Designing a minibinder against TTC28

The target was TTC28 from Bugula neritina, possibly a single domain of the protein.

Target sequence: MSWVMCITTWVNTARHWNTTQNIATSCKHIGVVYHKMGEYGKALEYQKKSLNMKLAVYGTEARHASIAASYNTIGLVYDNMGEYGKALEYHTKSLEMYLAVYGTEATHADIAASYNNIVAVKGRSEDL

Starting binder sequence: SDPAARAILDELAAAVDELERLAAAPDSGDVERRANELTARLDDGFQTFIDTRLDGDSPASRRQKRRLAELLERFQRVLIR

This is the structural model for those sequences.
Amino acid sequence: MSWVMCITTWVNTARHWNTTQNIATSCKHIGVVYHKMGEYGKALEYQKKSLNMKLAVYGTEARHASIAASYNTIGLVYDNMGEYGKALEYHTKSLEMYLAVYGTEATHADIAASYNNIVAVKGRSEDL
Amino acid sequence: SDPAARAILDELAAAVDELERLAAAPDSGDVERRANELTARLDDGFQTFIDTRLDGDSPASRRQKRRLAELLERFQRVLIR
């Protein structure tokens, strides 16, 4: 079998449904459900796994709303765990990514939510 | 309970059941095509369910969340293997 036939056969038999991107999406979904169940340790584990897979697919320098959403979700989990320093770190990363994606002068709900989350976490950390 | 949420979860479960069967079957063009279709449908179905029906803290809502988590973990095991 020629190398061309091997490449063509590999492409024709490749499992589209178990790609790194599909696994990242499943990790995100599992993490959200565990977050809604109040199982924050499991939620964090899956959300970080999903984020790491997205970074591997898009590159660590990528500007992508999906990466910003992952940062925001991780920040929410840390906030619920009382880890306010880490929550602030991830909400800041989320805001910076949304600004990079949408532009600093855009009026976007995701940017507004990021600002609100940062303010809320700062308020909670000051009450400690 | 929420009959519409239960019906949607039943449909998602049937799709996961089928995907698990396909993953155990010998490779073929038909298996690949069906598995790709089910995976796309499952991704969309799970996202929609999470976005629209995953609220509340009633015993019924907690059962729905547990069932959904179990379906998602089954789906991921098929994707990873």

All structures and binding effects were computed, and none has been tested by experiment.

The first step introduced K65E, L72E and L79D into the binder, which was then predicted to bind much more weakly. K65 had lain against target K36 and M37, L72 against target H29, I30 and V33, and L79 against target W17, N18, N22 and I23. No reliable pose emerged, plausibly because burying carboxylates on largely nonpolar surfaces is costly.

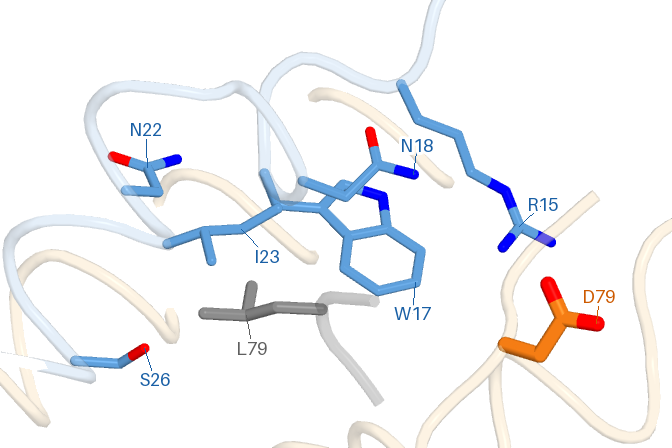
L79D on the parent pose near target W17, N22 and I23, with the old side chain gray, the new one orange and target residues blue. The close-ups each come from a single predicted structure, whose polar contacts are dashed; the text goes by what most predictions agree on, which may be fewer bonds.

With E32K, D43E and F46W, predicted affinity decreased. K32, like E32, only grazed the target. The longer E43 reached target T25 and hydrogen-bonded to target H29, against which W46 packed as F46 had. However, binder Q47 lost its hydrogen bond to target K28 and its packing on H29, perhaps outweighing the gains.

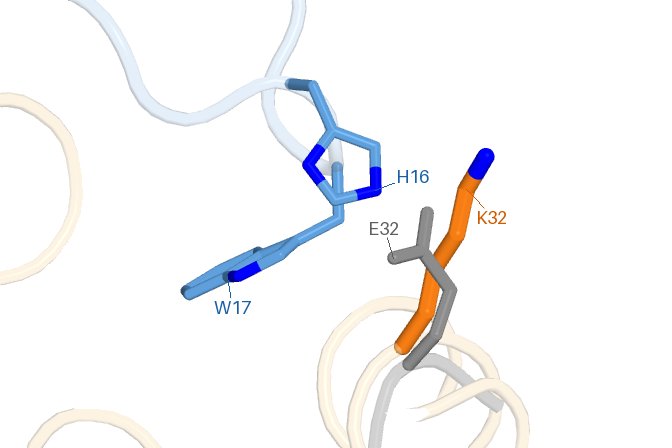
E32K near target H16 and W17, with the old binder laid onto the new pose.

Next came E32D, L68E and E73D, and predicted affinity fell sharply. L68 had covered target V33, while E73 had hydrogen-bonded to target Y34. The variant had no dependable pose, but a charge beside valine and an acid too short to reach the tyrosine were both possible causes.

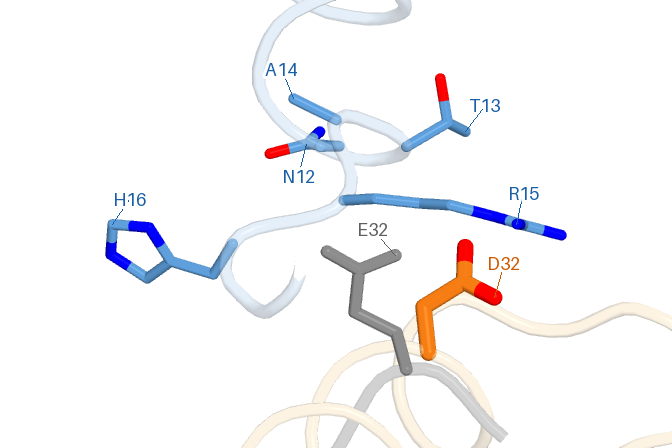
E32D on the parent pose near target R15 and H16.

L54I, L68Y and L72K gave a binder predicted to bind far more weakly. I54 and Y68 kept their predecessors' contacts, whereas K72 left target V33, packed on S26 and I30, and hydrogen-bonded to H29. The pose shifted and binder Q47 and I50 lost contacts, suggesting that the larger side chains fitted poorly.

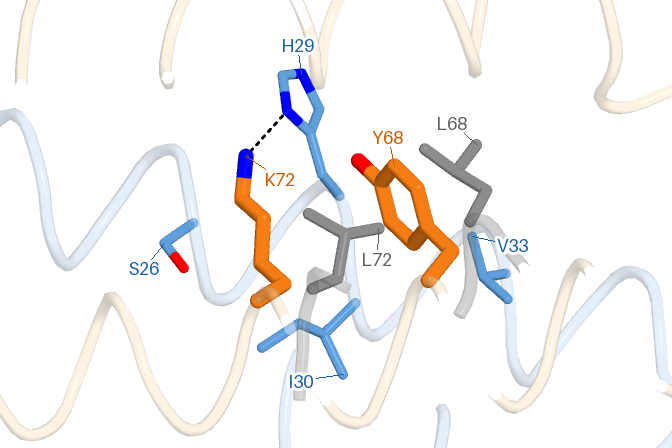
L72K and L68Y with target S26, H29, I30 and V33.

After A35P, K65R and A69V, predicted affinity increased, and this variant became the parent sequence. P35 gave up alanine's contact with target W17, and R65 stayed against target K36 and M37. Where A69 had scarcely reached target V33, Y34 and M37, V69 packed on all three. Filling that hydrophobic patch was a likely benefit, although the substitutions were not tested separately.

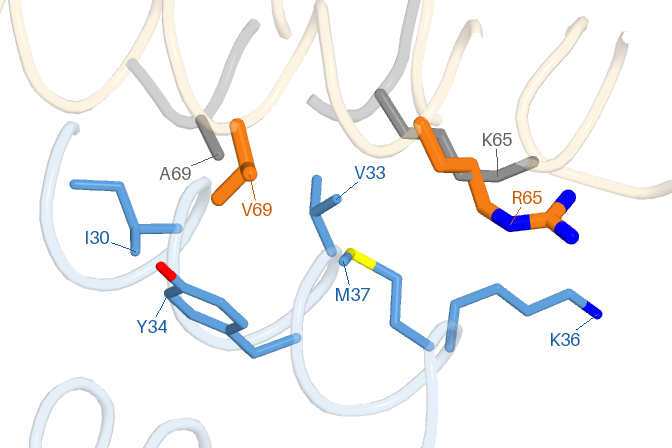
K65R and A69V with target V33, Y34, K36 and M37.

The following step combined F46S, Q76L and I80K, and predicted affinity dropped steeply. In the parent sequence, F46 rested on target H29, Q76 hydrogen-bonded to target S26, and I80 touched target I23. Each substitution removed the chemistry behind one of these contacts, but without a credible pose their effects could not be separated.

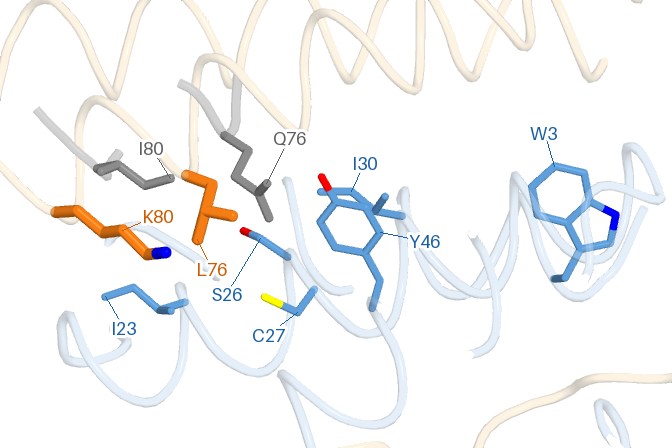
Q76L and I80K near target I23, S26 and I30.

T39I, Q47T and I50V left predicted affinity about the same, so the parent sequence was retained. I39 still touched target N22, T47 kept the hydrogen bond to target H29 but not K28, and V50 traded target V33 for V32. Smaller side chains of similar character apparently sufficed at 47 and 50.

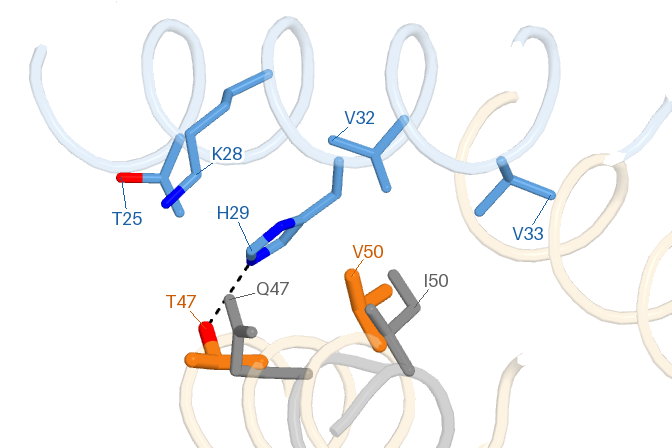
I50V and Q47T with target K28, H29, V32 and V33.

E32D, I50L and L54M produced little change in predicted binding and were not kept. Position 32 remained out of steady contact. L50 held target H29 but lost V33, while M54 added V33 to leucine's contact with target K36, so the two changes may have offset each other.

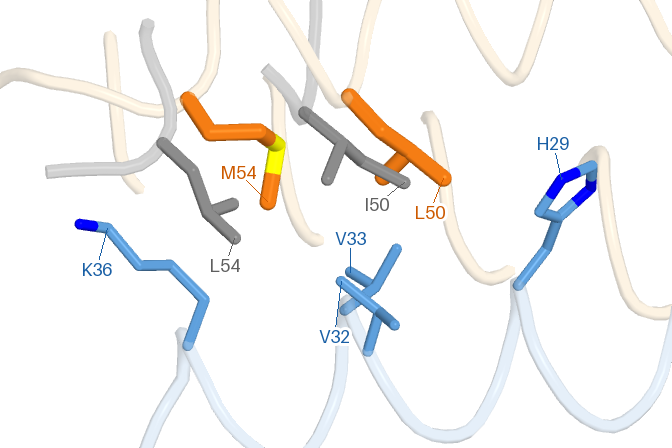
I50L and L54M with target H29, V33 and K36.

The variant carrying R66K, E73P and L79I was predicted to bind much more weakly and had no convincing pose. R66 had formed a salt bridge with target E39, and L79 had packed on target N22 and I23. Those replacements were conservative, but proline could not reproduce E73's hydrogen bond to target Y34 and may have distorted the binder's third helix.

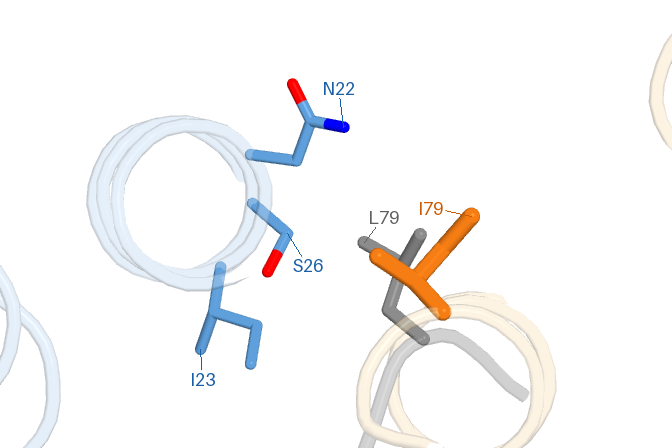
L79I on the parent pose near target N22, I23 and S26.

With E32V, Q47E and Q76F, predicted affinity was essentially unchanged, and the parent sequence stayed. V32 reached target T13, and E47 formed a salt bridge with target K28. F76 exchanged glutamine's hydrogen bond to target S26 for broader packing on target I23, C27, I30 and Y46. Binder F46 lost target H29, and the new contacts brought no net gain.

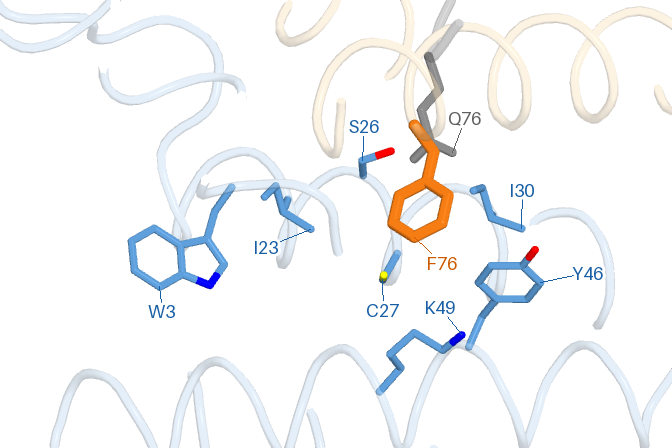
Q76F with target I23, C27, I30 and Y46.

I50A, L68F and E73I caused a large decrease in predicted affinity. A50 lost target V33 and only brushed H29, while the bulkier F68 contacted both. I73 could not hydrogen-bond to target Y34, and binder Q47 lost its bonds to target K28 and H29. The added ring evidently did not compensate.

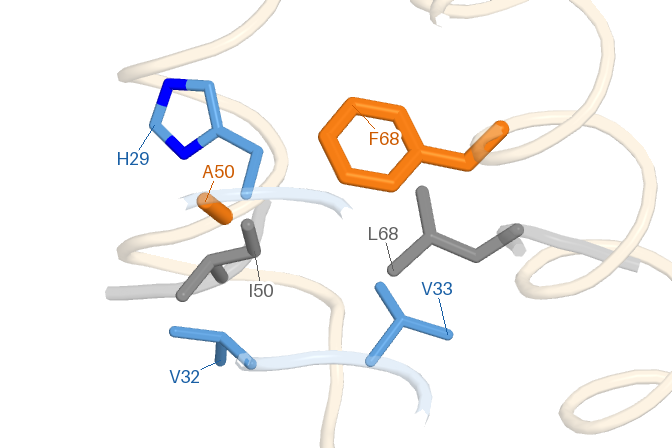
I50A and L68F with target H29, V32 and V33.

When L54V, L72F and Q76K were introduced, the binder was predicted to bind far more weakly. L54 had touched target K36, and L72 and Q76 had shared target I30. No reliable pose was found, though a rigid ring and a positive charge may have been hard to accommodate together beside that isoleucine.

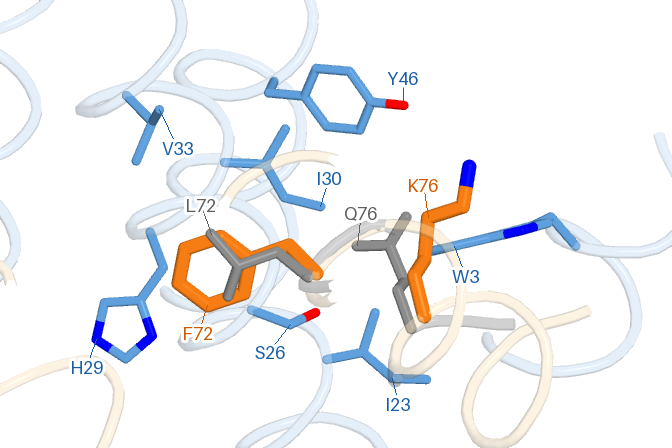
Q76K and L72F on the parent pose near target S26, H29 and I30.

L54Q, R66V and L79K also lowered predicted affinity greatly. Q54 still touched target K36, but V66 lost the salt bridge to target E39. K79 left target I23 and hydrogen-bonded to S26 and the backbone of N22. The pose moved, and binder D55 lost its salt bridge to target K36, so two lost ion pairs may have contributed.

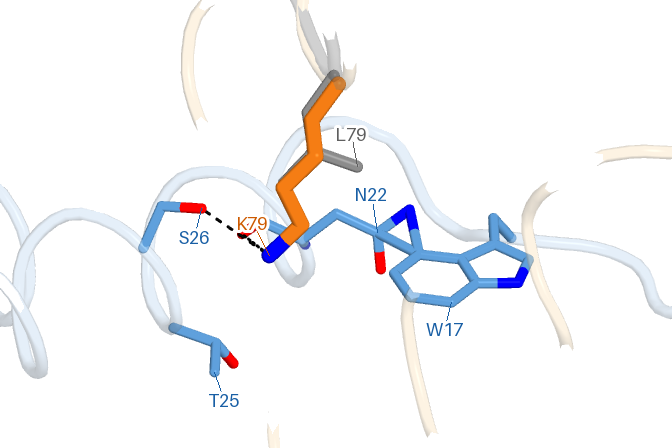
L79K near target N22 and S26, with the old binder laid onto the new pose.

For R65E, L72V and Q76R, predicted affinity fell substantially, with no trustworthy pose. The substitutions reversed a charge beside target K36 and M37, shortened the side chain on target H29 and I30, and put a bulky cation at target S26. Glutamate at 65 had now appeared in two poorly performing variants, though never alone.

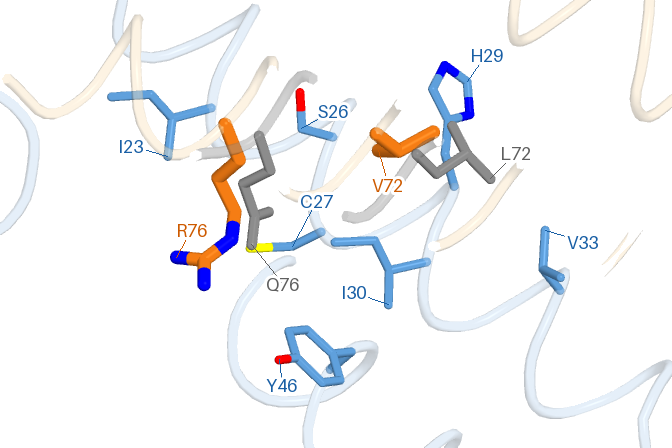
Q76R and L72V near target S26, H29 and I30.

A step with L54W, R66E and Q76M yielded much weaker predicted binding. W54 spread across target V33, K36 and M37, while binder D55 and R65 lost their contacts there, as if displaced. E66 lost target M37 and E39, possibly through repulsion by the latter. M76 touched target S26 without glutamine's hydrogen bond.

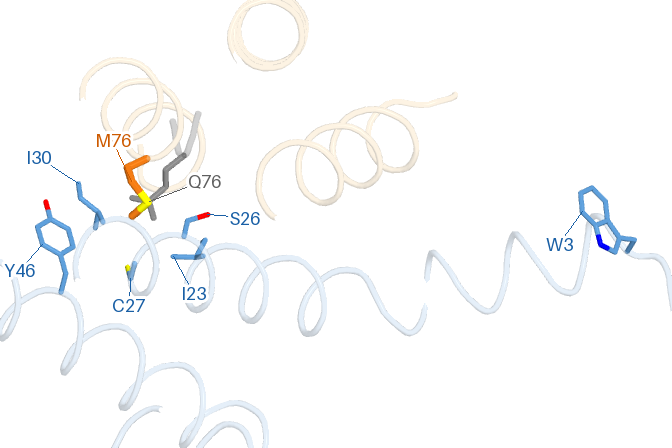
Q76M with target I23, S26 and I30.

D43S, L72S and I80Q had little effect on predicted affinity and were not adopted. S43 remained marginal, S72 kept target I30 but lost H29, and Q80 stayed on target I23 while adding a hydrogen bond to K49. Leucine at 72 was therefore not indispensable, at least in this combination.

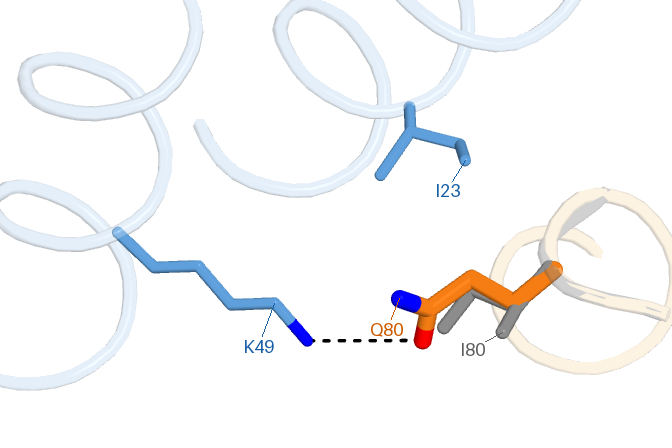
I80Q near target I23 and K49, with the old binder laid onto the new pose.

F46T, R66Y and L79H were predicted to bind about as tightly as the parent sequence, which was kept. T46 still touched target H29, and Y66 replaced the salt bridge to target E39 with a hydrogen bond. H79 made no steady contact, but in the shifted pose binder I50, V69 and L72 gained contacts that may have compensated.

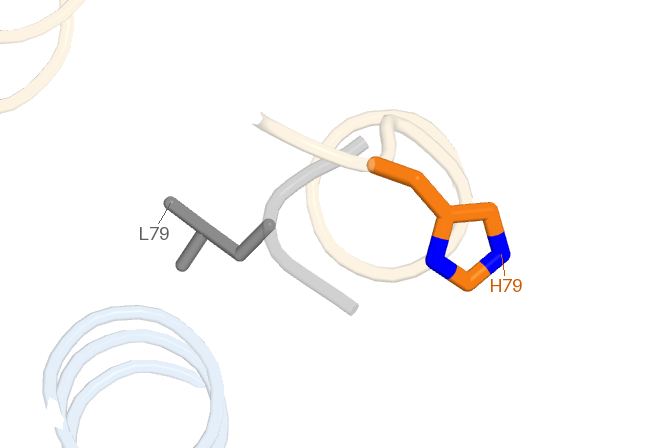
L79H, with the old binder laid onto the new pose and no target residue close enough to draw.

With L68A, E70R and Q76N, the binder was predicted to bind more tightly, and these substitutions were kept. A68 gave up target V33, and position 70 had no steady contact before or after. The shorter N76 preserved the hydrogen bond to target S26 and the packing on I30. Binder D43, I50 and D55 gained packing on target T25, V32 and K36, respectively. Smaller side chains may have let the helices settle closer, but no single substitution could be credited.

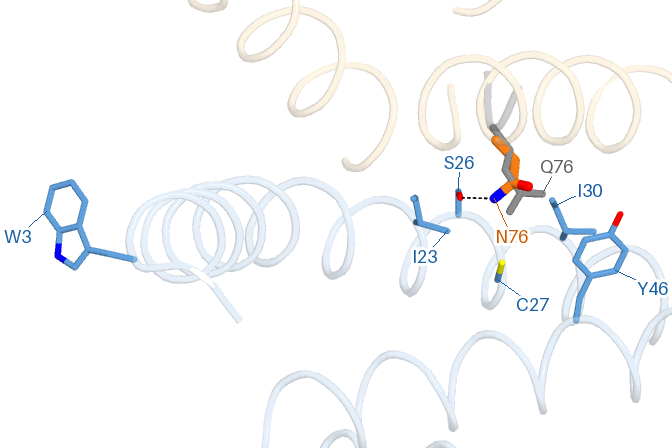
Q76N with target I23, S26 and I30.

This variant was the best overall. It carried A35P, K65R, L68A, A69V, E70R and Q76N, had a confidently modeled interface, and was predicted to bind much more tightly than the starting binder.

Final binder sequence: SDPAARAILDELAAAVDELERLAAAPDSGDVERRPNELTARLDDGFQTFIDTRLDGDSPASRRQRRRAVRLLERFNRVLIR

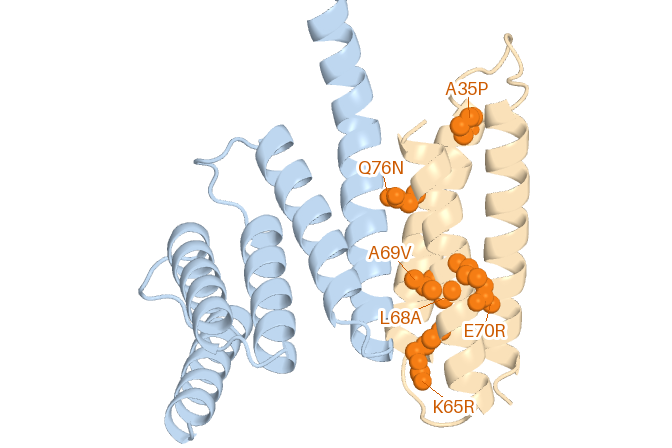
The final complex, with the target pale blue, the binder pale orange and side chains that differ from the start as orange spheres.

The predictions favored moderately sized hydrophobic side chains along the target's helical face: binder I50 on target H29, V32 and V33, L54 on V33 and K36, V69 on V33, Y34 and M37, L72 on H29 and I30, and L79 and I80 on I23. Binder F46 and F75 added aromatic packing on target H29 and S26. The favored polar partners were binder Q47 for target H29, D55 for K36, E73 for Y34 and N76 for S26, with R65 lying over K36 and M37.

The predictions disfavored variants that replaced binder E73, put glutamate at 65, placed charges at 72, 76 or 79, or used aromatic rings at 54 or 68. Because substitutions always came in groups, these preferences remained inferences. Overall, the models favored a close fit with well-placed hydrogen bonds over added bulk.